# Design review: a minibinder for DNA polymerase V

The target was a protein chain from gammaproteobacterial DNA polymerase V, an enzyme that copies past DNA damage. Its site combined largely hydrophobic strands with neighbouring helical and loop residues.

Target sequence: MTLTQVLGRVRPSRIRVPFYACRVSAGFPSPADDFAEAALSLDELTEVRAPSTYLVRVGGDSMIERGIFNGDVLVVNRALDAVSGDVVIACIGGEFTVKEVSFRQGHPPMLVPANSKYQPIYLRDGEENDLFGVATYCLHKLRR

Starting binder, 92 residues: SDRIEIFGGELALILYYWLEFMSLVENGGDPRAIREVIREIEEDARTSRKHREDFEFVLRVYRRFLRGELGPREIRIVEEQFDRLLHRLANQ

Computed backbone of the complex, before any changes:
């Protein structure tokens, strides 16, 4: 079962999605009343101007099973507290990486690749590591 | 194994304007909408203390696009210029 919501039309000035004011349902109201003035740009959706927002270009293939590929741009929010299942940017020994984070009671946090070629990394106390931020969107270019 | 480039603040805006430009190249755009983006880039350039020249480069690219001055060869050159710029700015 799938619930569909129309997010609106992209505004012409940038990558924007017009936002329709109501859900589409059986017995539709007038489209003219529903389409008045609503628009949502990708910069508003991603909050690219917020101080906590970073854009991150991904190199490598450690997350391909999550649909994150070499060359993708992640929208990363440094104000979010990570929870299990989040895609995070982490700094390990001075080098940045992209992984899924897993928290389990009684264990150190673990950074899990979404690619069976790679091994998890444990975030142990006393080692130099840091969670930089939580990825909220992946911008993947489909047309070559 | 991973190669990560991070863009914050004004650098994120520069990368964002580049992504939007590539979409304009592929899909076209309404001239009024392009002028609106140009005005936003102008404001960012005017208010930037560190990256004014970088925003001005982006602005010149958008203006040339609006004027029909960028054929396929020119777009390739601009792409190479942007890639070098973004690589230089990354992780600052």
């Amino acid at each position: 079962m799938t619930l569909t919501q129309v997010l609106g039309r992209v505004r012409p000035s940038r990558i924007r999605v017009p936002f329709y004011a109501c859900r589409v349902s059986a017995g539709f109201p007038s489209p003219a009343d529903d389409f008045a003035e609503a628009a949502l740009s990708l910069d508003e959706l991603t909050e690219v101007r917020a101080p906590s927002t970073y854009l991150v270009r991904v190199g490598g293939d450690s997350m391909i099973e999550r649909g994150i590929f070499n060359g993708d741009v992640l929208v990363v929010n440094r104000a979010l507290d990570a929870v299990s299942g989040d895609v995070v940017i982490a700094c390990i020994g001075g080098e940045f990486t992209v992984k899924e984070v897993s928290f389990r009671q009684g264990h150190p946090p673990m950074l899990v690749p979404a690619n069976s070629k790679y091994q998890p990394i444990y975030l142990r106390d006393g080692e130099e590591n840091d969670l930089f931020g939580v990825a909220t969107y992946c911008l993947h270019k489909l047309r070559r | 194994s991973d190669r990560i480039e991070i863009f914050g603040g004004e650098l994120a805006l520069i990368l964002y304007y580049w992504l939007e430009f590539m979409s304009l190249v592929e899909n076209g755009g309404d001239p009024r909408a392009i002028r609106e983006v140009i005005r936003e880039i102008e404001e960012d350039a005017r208010t930037s203390r560190k990256h004014r020249e970088d925003f001005e480069f982006v602005l010149r690219v958008y203006r040339r696009f609006l004027r029909g001055e960028l054929g396929p060869r020119e777009i390739r050159i601009v792409e190479e210029q942007f890639d070098r710029l973004l690589h230089r700015l990354a992780n600052q």

All structures and effects on binding described here came from computation, not experiment. Each candidate added mutations to the current lead, initially the starting binder, and they were carried forward only if it became the new lead.

## 1. Binder positions 12, 20 and 26

This candidate had glutamine in place of Ala12, serine in place of Glu20 and aspartate in place of Glu26. The original residues met target Leu55, Ile15 and Lys141, respectively. It was predicted to underperform the current lead badly. No reliable pose emerged; crowding at position 12 was one possible cause.

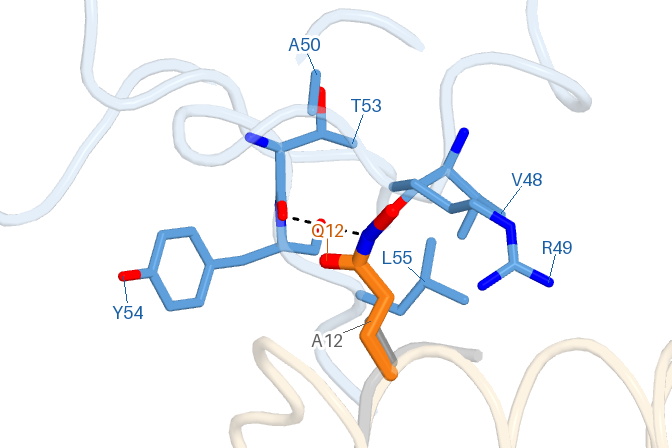
Glutamine (orange) in place of Ala12 (gray), with target Val48, Arg49 and Leu55 (blue). Here and below, any dashes link polar atoms that lie close in one sampled model; the description keeps to bonds found in a majority of the models.

## 2. Binder positions 4, 19 and 20

Serine went in place of Ile4, methionine in place of Leu19 and histidine in place of Glu20. Ile4 had rested against target Phe96, Thr97 and Val98, Leu19 against target Val73, and Glu20 against target Ile15. Carrying these mutations, the binder was predicted to bind far worse. The pose shifted, and serine hydrogen-bonded to the backbone of target Gly59. Lost hydrophobic packing may have outweighed that bond, though no mutation was isolated.

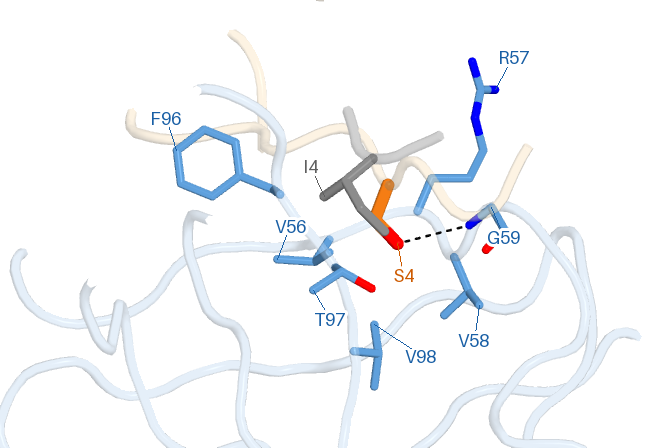
Serine in place of Ile4, with target Val58, Gly59 and Phe96.

## 3. Binder positions 5, 7 and 44

The mutations were alanine in place of Glu5, tryptophan in place of Phe7 and glutamate in place of Asp44. Glu5 and Asp44 had formed salt bridges with target Arg57 and Arg49, respectively, while Phe7 lay against target Leu55. The computed affinity trailed the current lead's by a wide margin. The binder could not be placed confidently, perhaps owing to the missing charge or the larger ring.

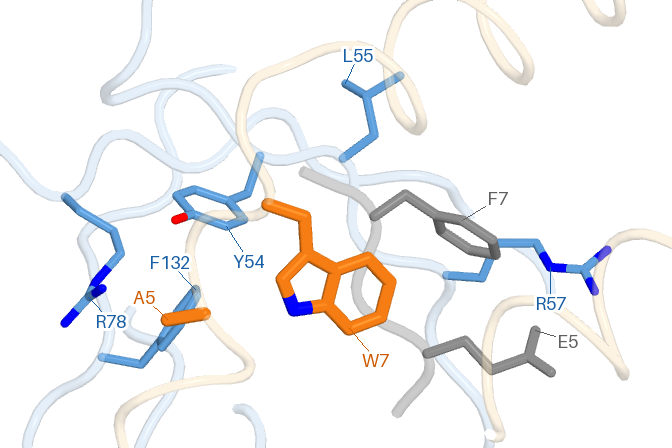
Alanine in place of Glu5 and tryptophan in place of Phe7, overlaid on the earlier pose, with target Leu55 and Arg57.

## 4. Binder position 19

Glutamate went in place of Leu19, a first-helix residue touching target Val73. With this mutation, the binder was expected to bind far less tightly. No dependable pose resulted, probably because burying a carboxylate against a hydrophobic surface is costly.

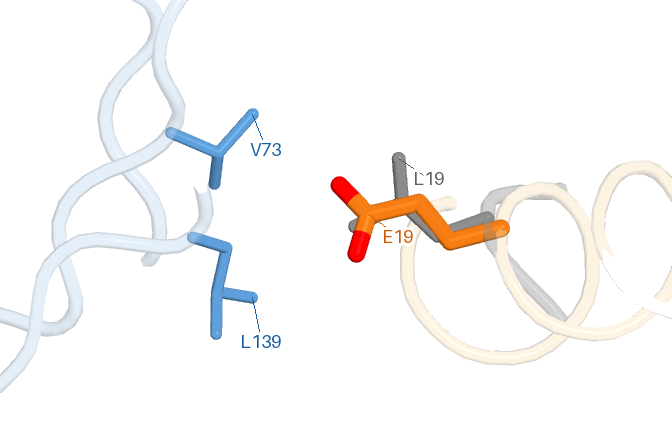
Glutamate in place of Leu19, overlaid on the earlier pose, with target Val73 and Leu139.

## 5. Binder positions 4, 19 and 23

This candidate carried glutamine in place of Ile4, valine in place of Leu19 and tyrosine in place of Ser23. The originals touched the target's Phe96 patch, Val73 and Ile15, respectively. Versus the current lead, its modelled binding was far worse. Its placement was uncertain; weakening two hydrophobic contacts together was a plausible reason.

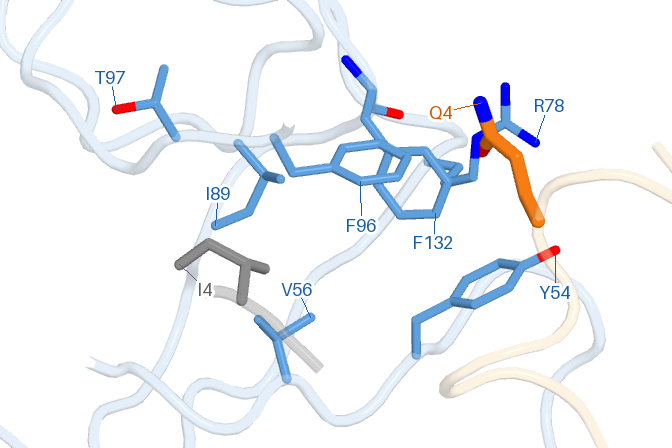
Glutamine in place of Ile4, overlaid on the earlier pose, with target Val56, Phe96 and Thr97.

## 6. Binder position 3

Tyrosine went in place of Arg3, a strand residue that lay against target Gly59 and shared a backbone hydrogen bond with it. The prediction was that this binder should bind far less avidly. It found no convincing pose. Tyrosine can make the same backbone bond, so the contacts left the loss unexplained.

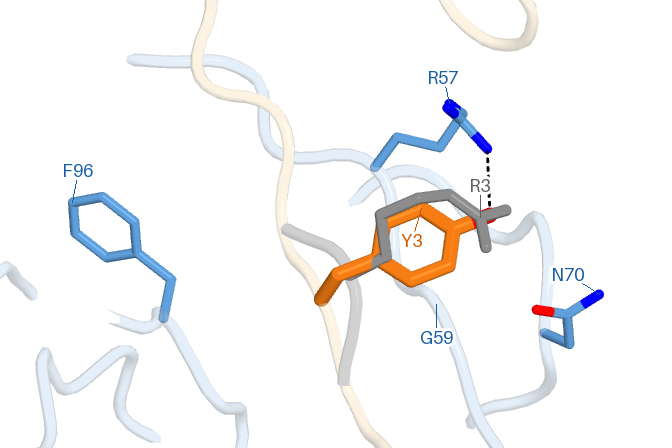
Tyrosine in place of Arg3, with target Arg57, Gly59 and Phe96.

## 7. Binder positions 11, 22 and 23

The first helix received alanine in place of Leu11, glutamine in place of Met22 and arginine in place of Ser23. Leu11 had no stable target contact, Met22 grazed target Lys141, and Ser23 touched target Ile15. This candidate was predicted to outbind the current lead by far, and replaced it.

Gln22 still only grazed the target, and Ala11 and Arg23 made no lasting contact. Elsewhere, binder Phe7 gained packing with target Arg57 and binder Asn27 hydrogen-bonded to target Arg143, while binder Asp83 lost its salt bridge. The benefit seemed indirect and could not be assigned to one mutation.

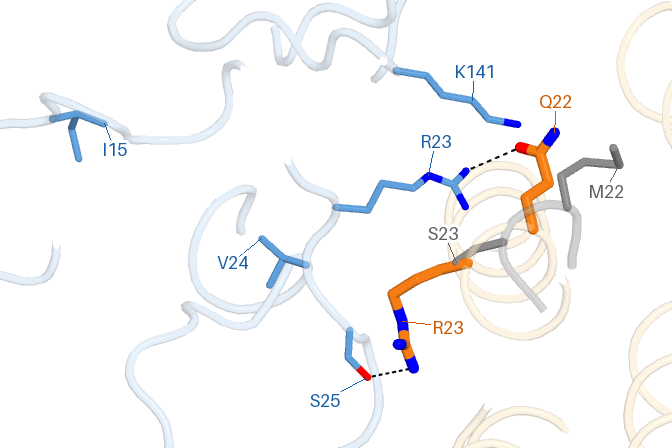
Arginine in place of Ser23 and glutamine in place of Met22, with target Ile15 and Lys141.

## 8. Binder position 6

Tyrosine went in place of Ile6, which sat among target Tyr54, Val56, Phe96 and Phe132. The binder was predicted to roughly match the current lead, which was retained. In a shifted pose, tyrosine lost the valine contact but kept the aromatic ones, suggesting that this patch could accommodate a ring.

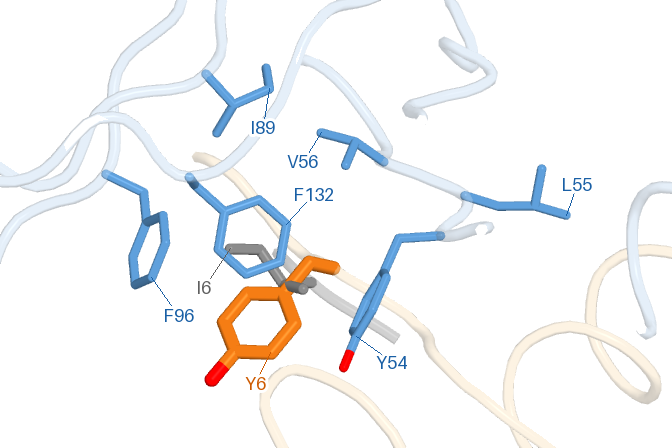
Tyrosine in place of Ile6, with target Tyr54, Phe96 and Phe132.

## 9. Binder positions 4, 13 and 44

The mutations were valine in place of Ile4, aspartate in place of Leu13 and tryptophan in place of Asp44. Ile4 had covered the target's Phe96 patch, Leu13 touched target Val48 and Arg49, and Asp44 paired with that arginine. Carrying all three, the binder bound far worse in the model. The pose moved: Val4 met target Val56 and Phe96, and Asp13 formed a salt bridge with target Arg49, which Trp44 only brushed. The new bridge apparently could not offset the lost contacts.

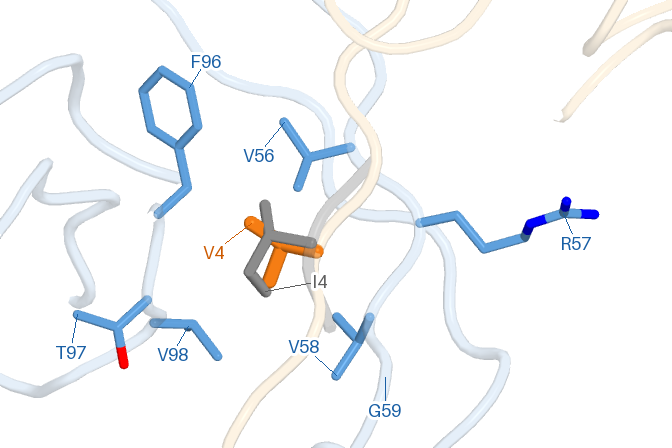
Valine in place of Ile4, with target Val56, Phe96 and Val98.

## 10. Binder positions 4, 15 and 16

Alanine went in place of Ile4, proline in place of Leu15 and histidine in place of Tyr16. Ile4 had met the target's Phe96 patch, Leu15 its Leu55 and Arg57, and Tyr16 its Leu42, Asp43 and Val48. The predicted affinity fell far short of the current lead's. No trustworthy pose remained. Smaller side chains probably sacrificed packing, and proline may have disrupted the helix.

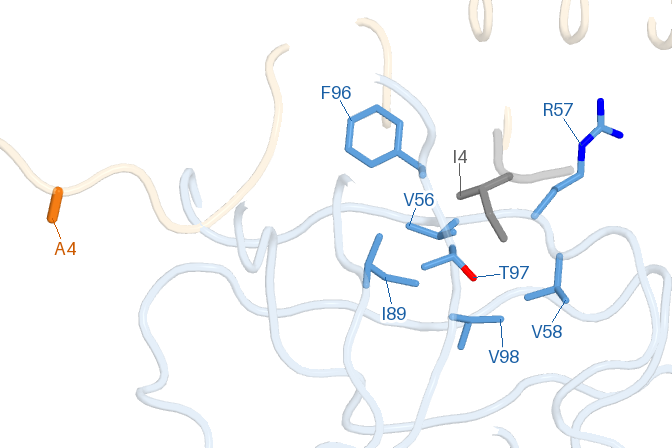
Alanine in place of Ile4, overlaid on the earlier pose, with target Phe96, Thr97 and Val98.

## 11. Binder position 7

Threonine went in place of Phe7, which leaned on target Leu55 and Arg57 and shared a backbone hydrogen bond with the leucine. With threonine, the binder was expected to bind much less tightly. Its pose was unresolved, likely because a small polar side chain could not replace the ring's packing.

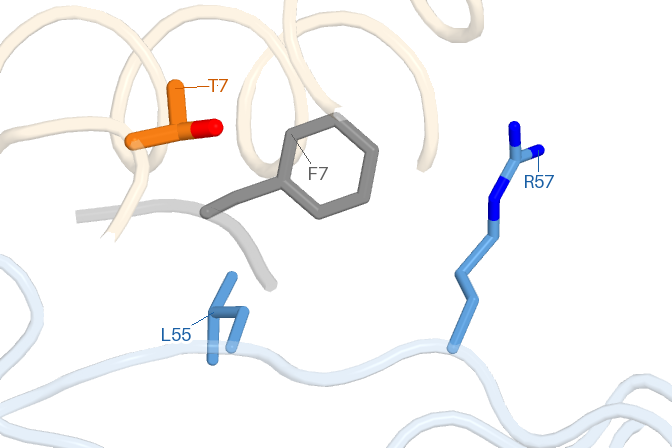
Threonine in place of Phe7, overlaid on the earlier pose, with target Leu55 and Arg57.

## 12. Binder positions 12, 13 and 16

This candidate had tryptophan in place of Ala12, phenylalanine in place of Leu13 and arginine in place of Tyr16. Ala12 had touched target Leu55, and the other two the surface around target Val48. Versus the current lead, predicted binding was far worse. No reliable complex emerged; added bulk or charge may have kept the helix from seating.

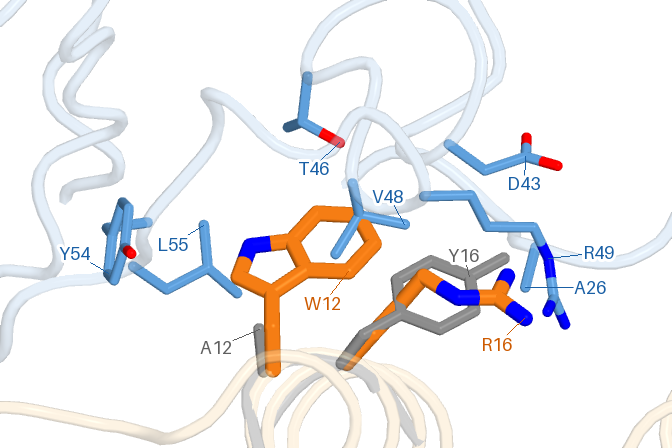
Arginine in place of Tyr16 and tryptophan in place of Ala12, overlaid on the earlier pose, with target Asp43, Val48 and Leu55.

## 13. Binder position 15

Isoleucine went in place of Leu15, which contacted target Leu55 and Arg57. The model indicated that this binder should bind about as avidly as the current lead, which stayed. In a shifted pose, isoleucine met target Leu55 and Val73, so a similar hydrophobic side chain appeared sufficient.

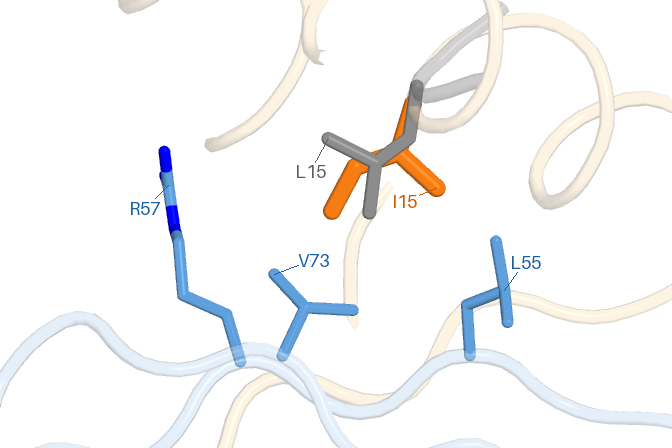
Isoleucine in place of Leu15, with target Leu55, Arg57 and Val73.

## 14. Binder position 20

Aspartate went in place of Glu20, which had no persistent target contact in the current lead. The candidate was predicted to roughly match that lead and was not kept. Aspartate also lacked a steady partner, which probably explained why shortening the side chain mattered little.

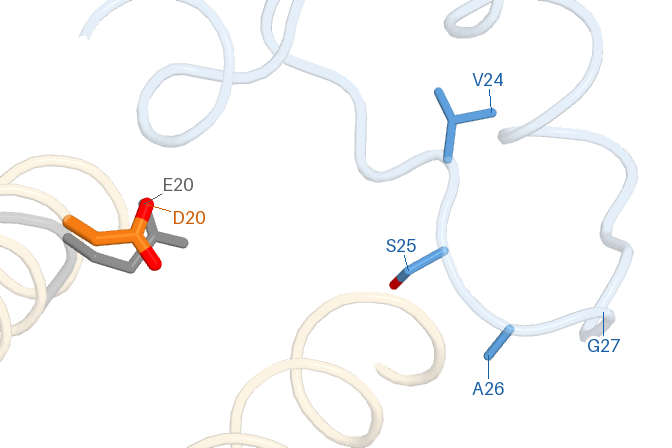
Aspartate in place of Glu20, with target Val24, Ser25 and Ala26.

## 15. Binder positions 6, 13 and 22

The mutations were valine in place of Ile6, glutamine in place of Leu13 and tyrosine in place of Gln22. Ile6 had occupied the target's aromatic patch, Leu13 touched target Val48 and Arg49, and Gln22 grazed target Lys141. Carrying these, the binder was predicted to bind much like the current lead, which remained. As the pose shifted, Val6 kept the same partners, Gln13 kept target Arg49, and Tyr22 reached target Arg16 and Phe19. Those gains may have balanced the polar contacts lost by binder Glu26 and Asn27.

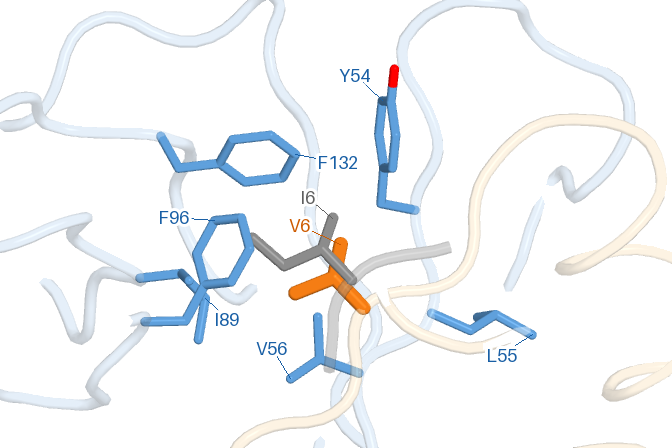
Valine in place of Ile6, with target Tyr54, Val56, Phe96 and Phe132.

## 16. Binder position 62

Methionine went in place of Tyr62, a third-helix residue without stable target contact. The computed affinity exceeded that of the current lead, and this candidate took over. Methionine made no steady contact either, but the pose shifted. Binder Leu15 gained target Val73, binder Tyr16 traded target Leu42 and Asp43 for Leu40 and a hydrogen bond to Glu44, and binder Phe7 left target Arg57. Repacking within the binder may have reseated its first helix.

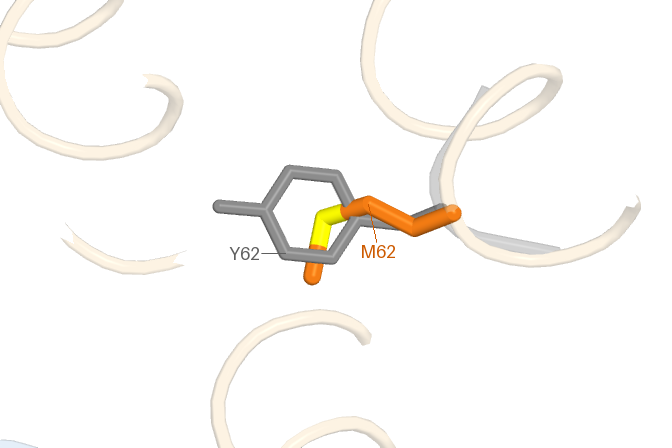
Methionine in place of Tyr62, with the old binder overlaid on the new pose and no target residue close enough to draw.

## The final design and what the predictions favored

Candidate 16 was best overall, with predicted binding far better than the start. It carried alanine in place of Leu11, glutamine in place of Met22, arginine in place of Ser23 and methionine in place of Tyr62.

Final binder: SDRIEIFGGEAALILYYWLEFQRLVENGGDPRAIREVIREIEEDARTSRKHREDFEFVLRVMRRFLRGELGPREIRIVEEQFDRLLHRLANQ

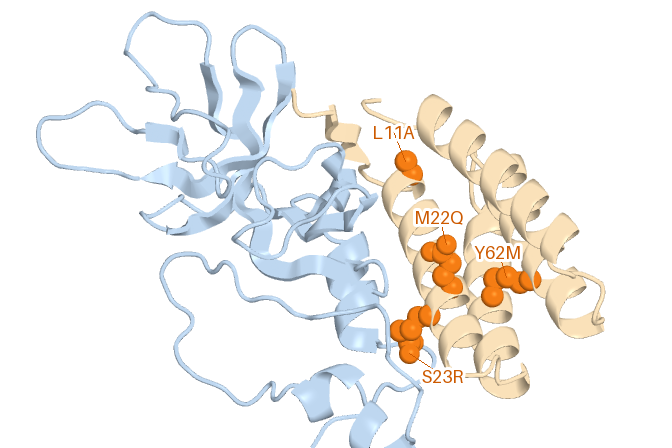
The final complex, with the target pale blue, the binder pale orange and side chains differing from the start as orange spheres.

The predictions favored a binder strand whose backbone paired with target Gly59, Arg57 and Leu55 through Arg3, Glu5 and Phe7. Binder Ile4 covered the target's Phe96 patch; every replacement fared poorly, though always alongside other mutations. Position 6 was more permissive, accepting isoleucine, valine or tyrosine.

On the binder's first helix, the favored face had a small Ala12, leucine or isoleucine at 15, aromatic Tyr16 and hydrophobic Leu19. Around it, acidic side chains met the target's positive charges: binder Asp2 paired with target Lys99, Glu5 and Asp83 with target Arg57, and Glu40 and Asp44 with target Arg49.

The clearest substitutions to avoid were tyrosine at 3, threonine at 7 and glutamate at 19; bulk at 12 was suspect but never tested alone. The predictions favored preserving the central contacts and varying peripheral or noncontacting positions, where both improvements arose.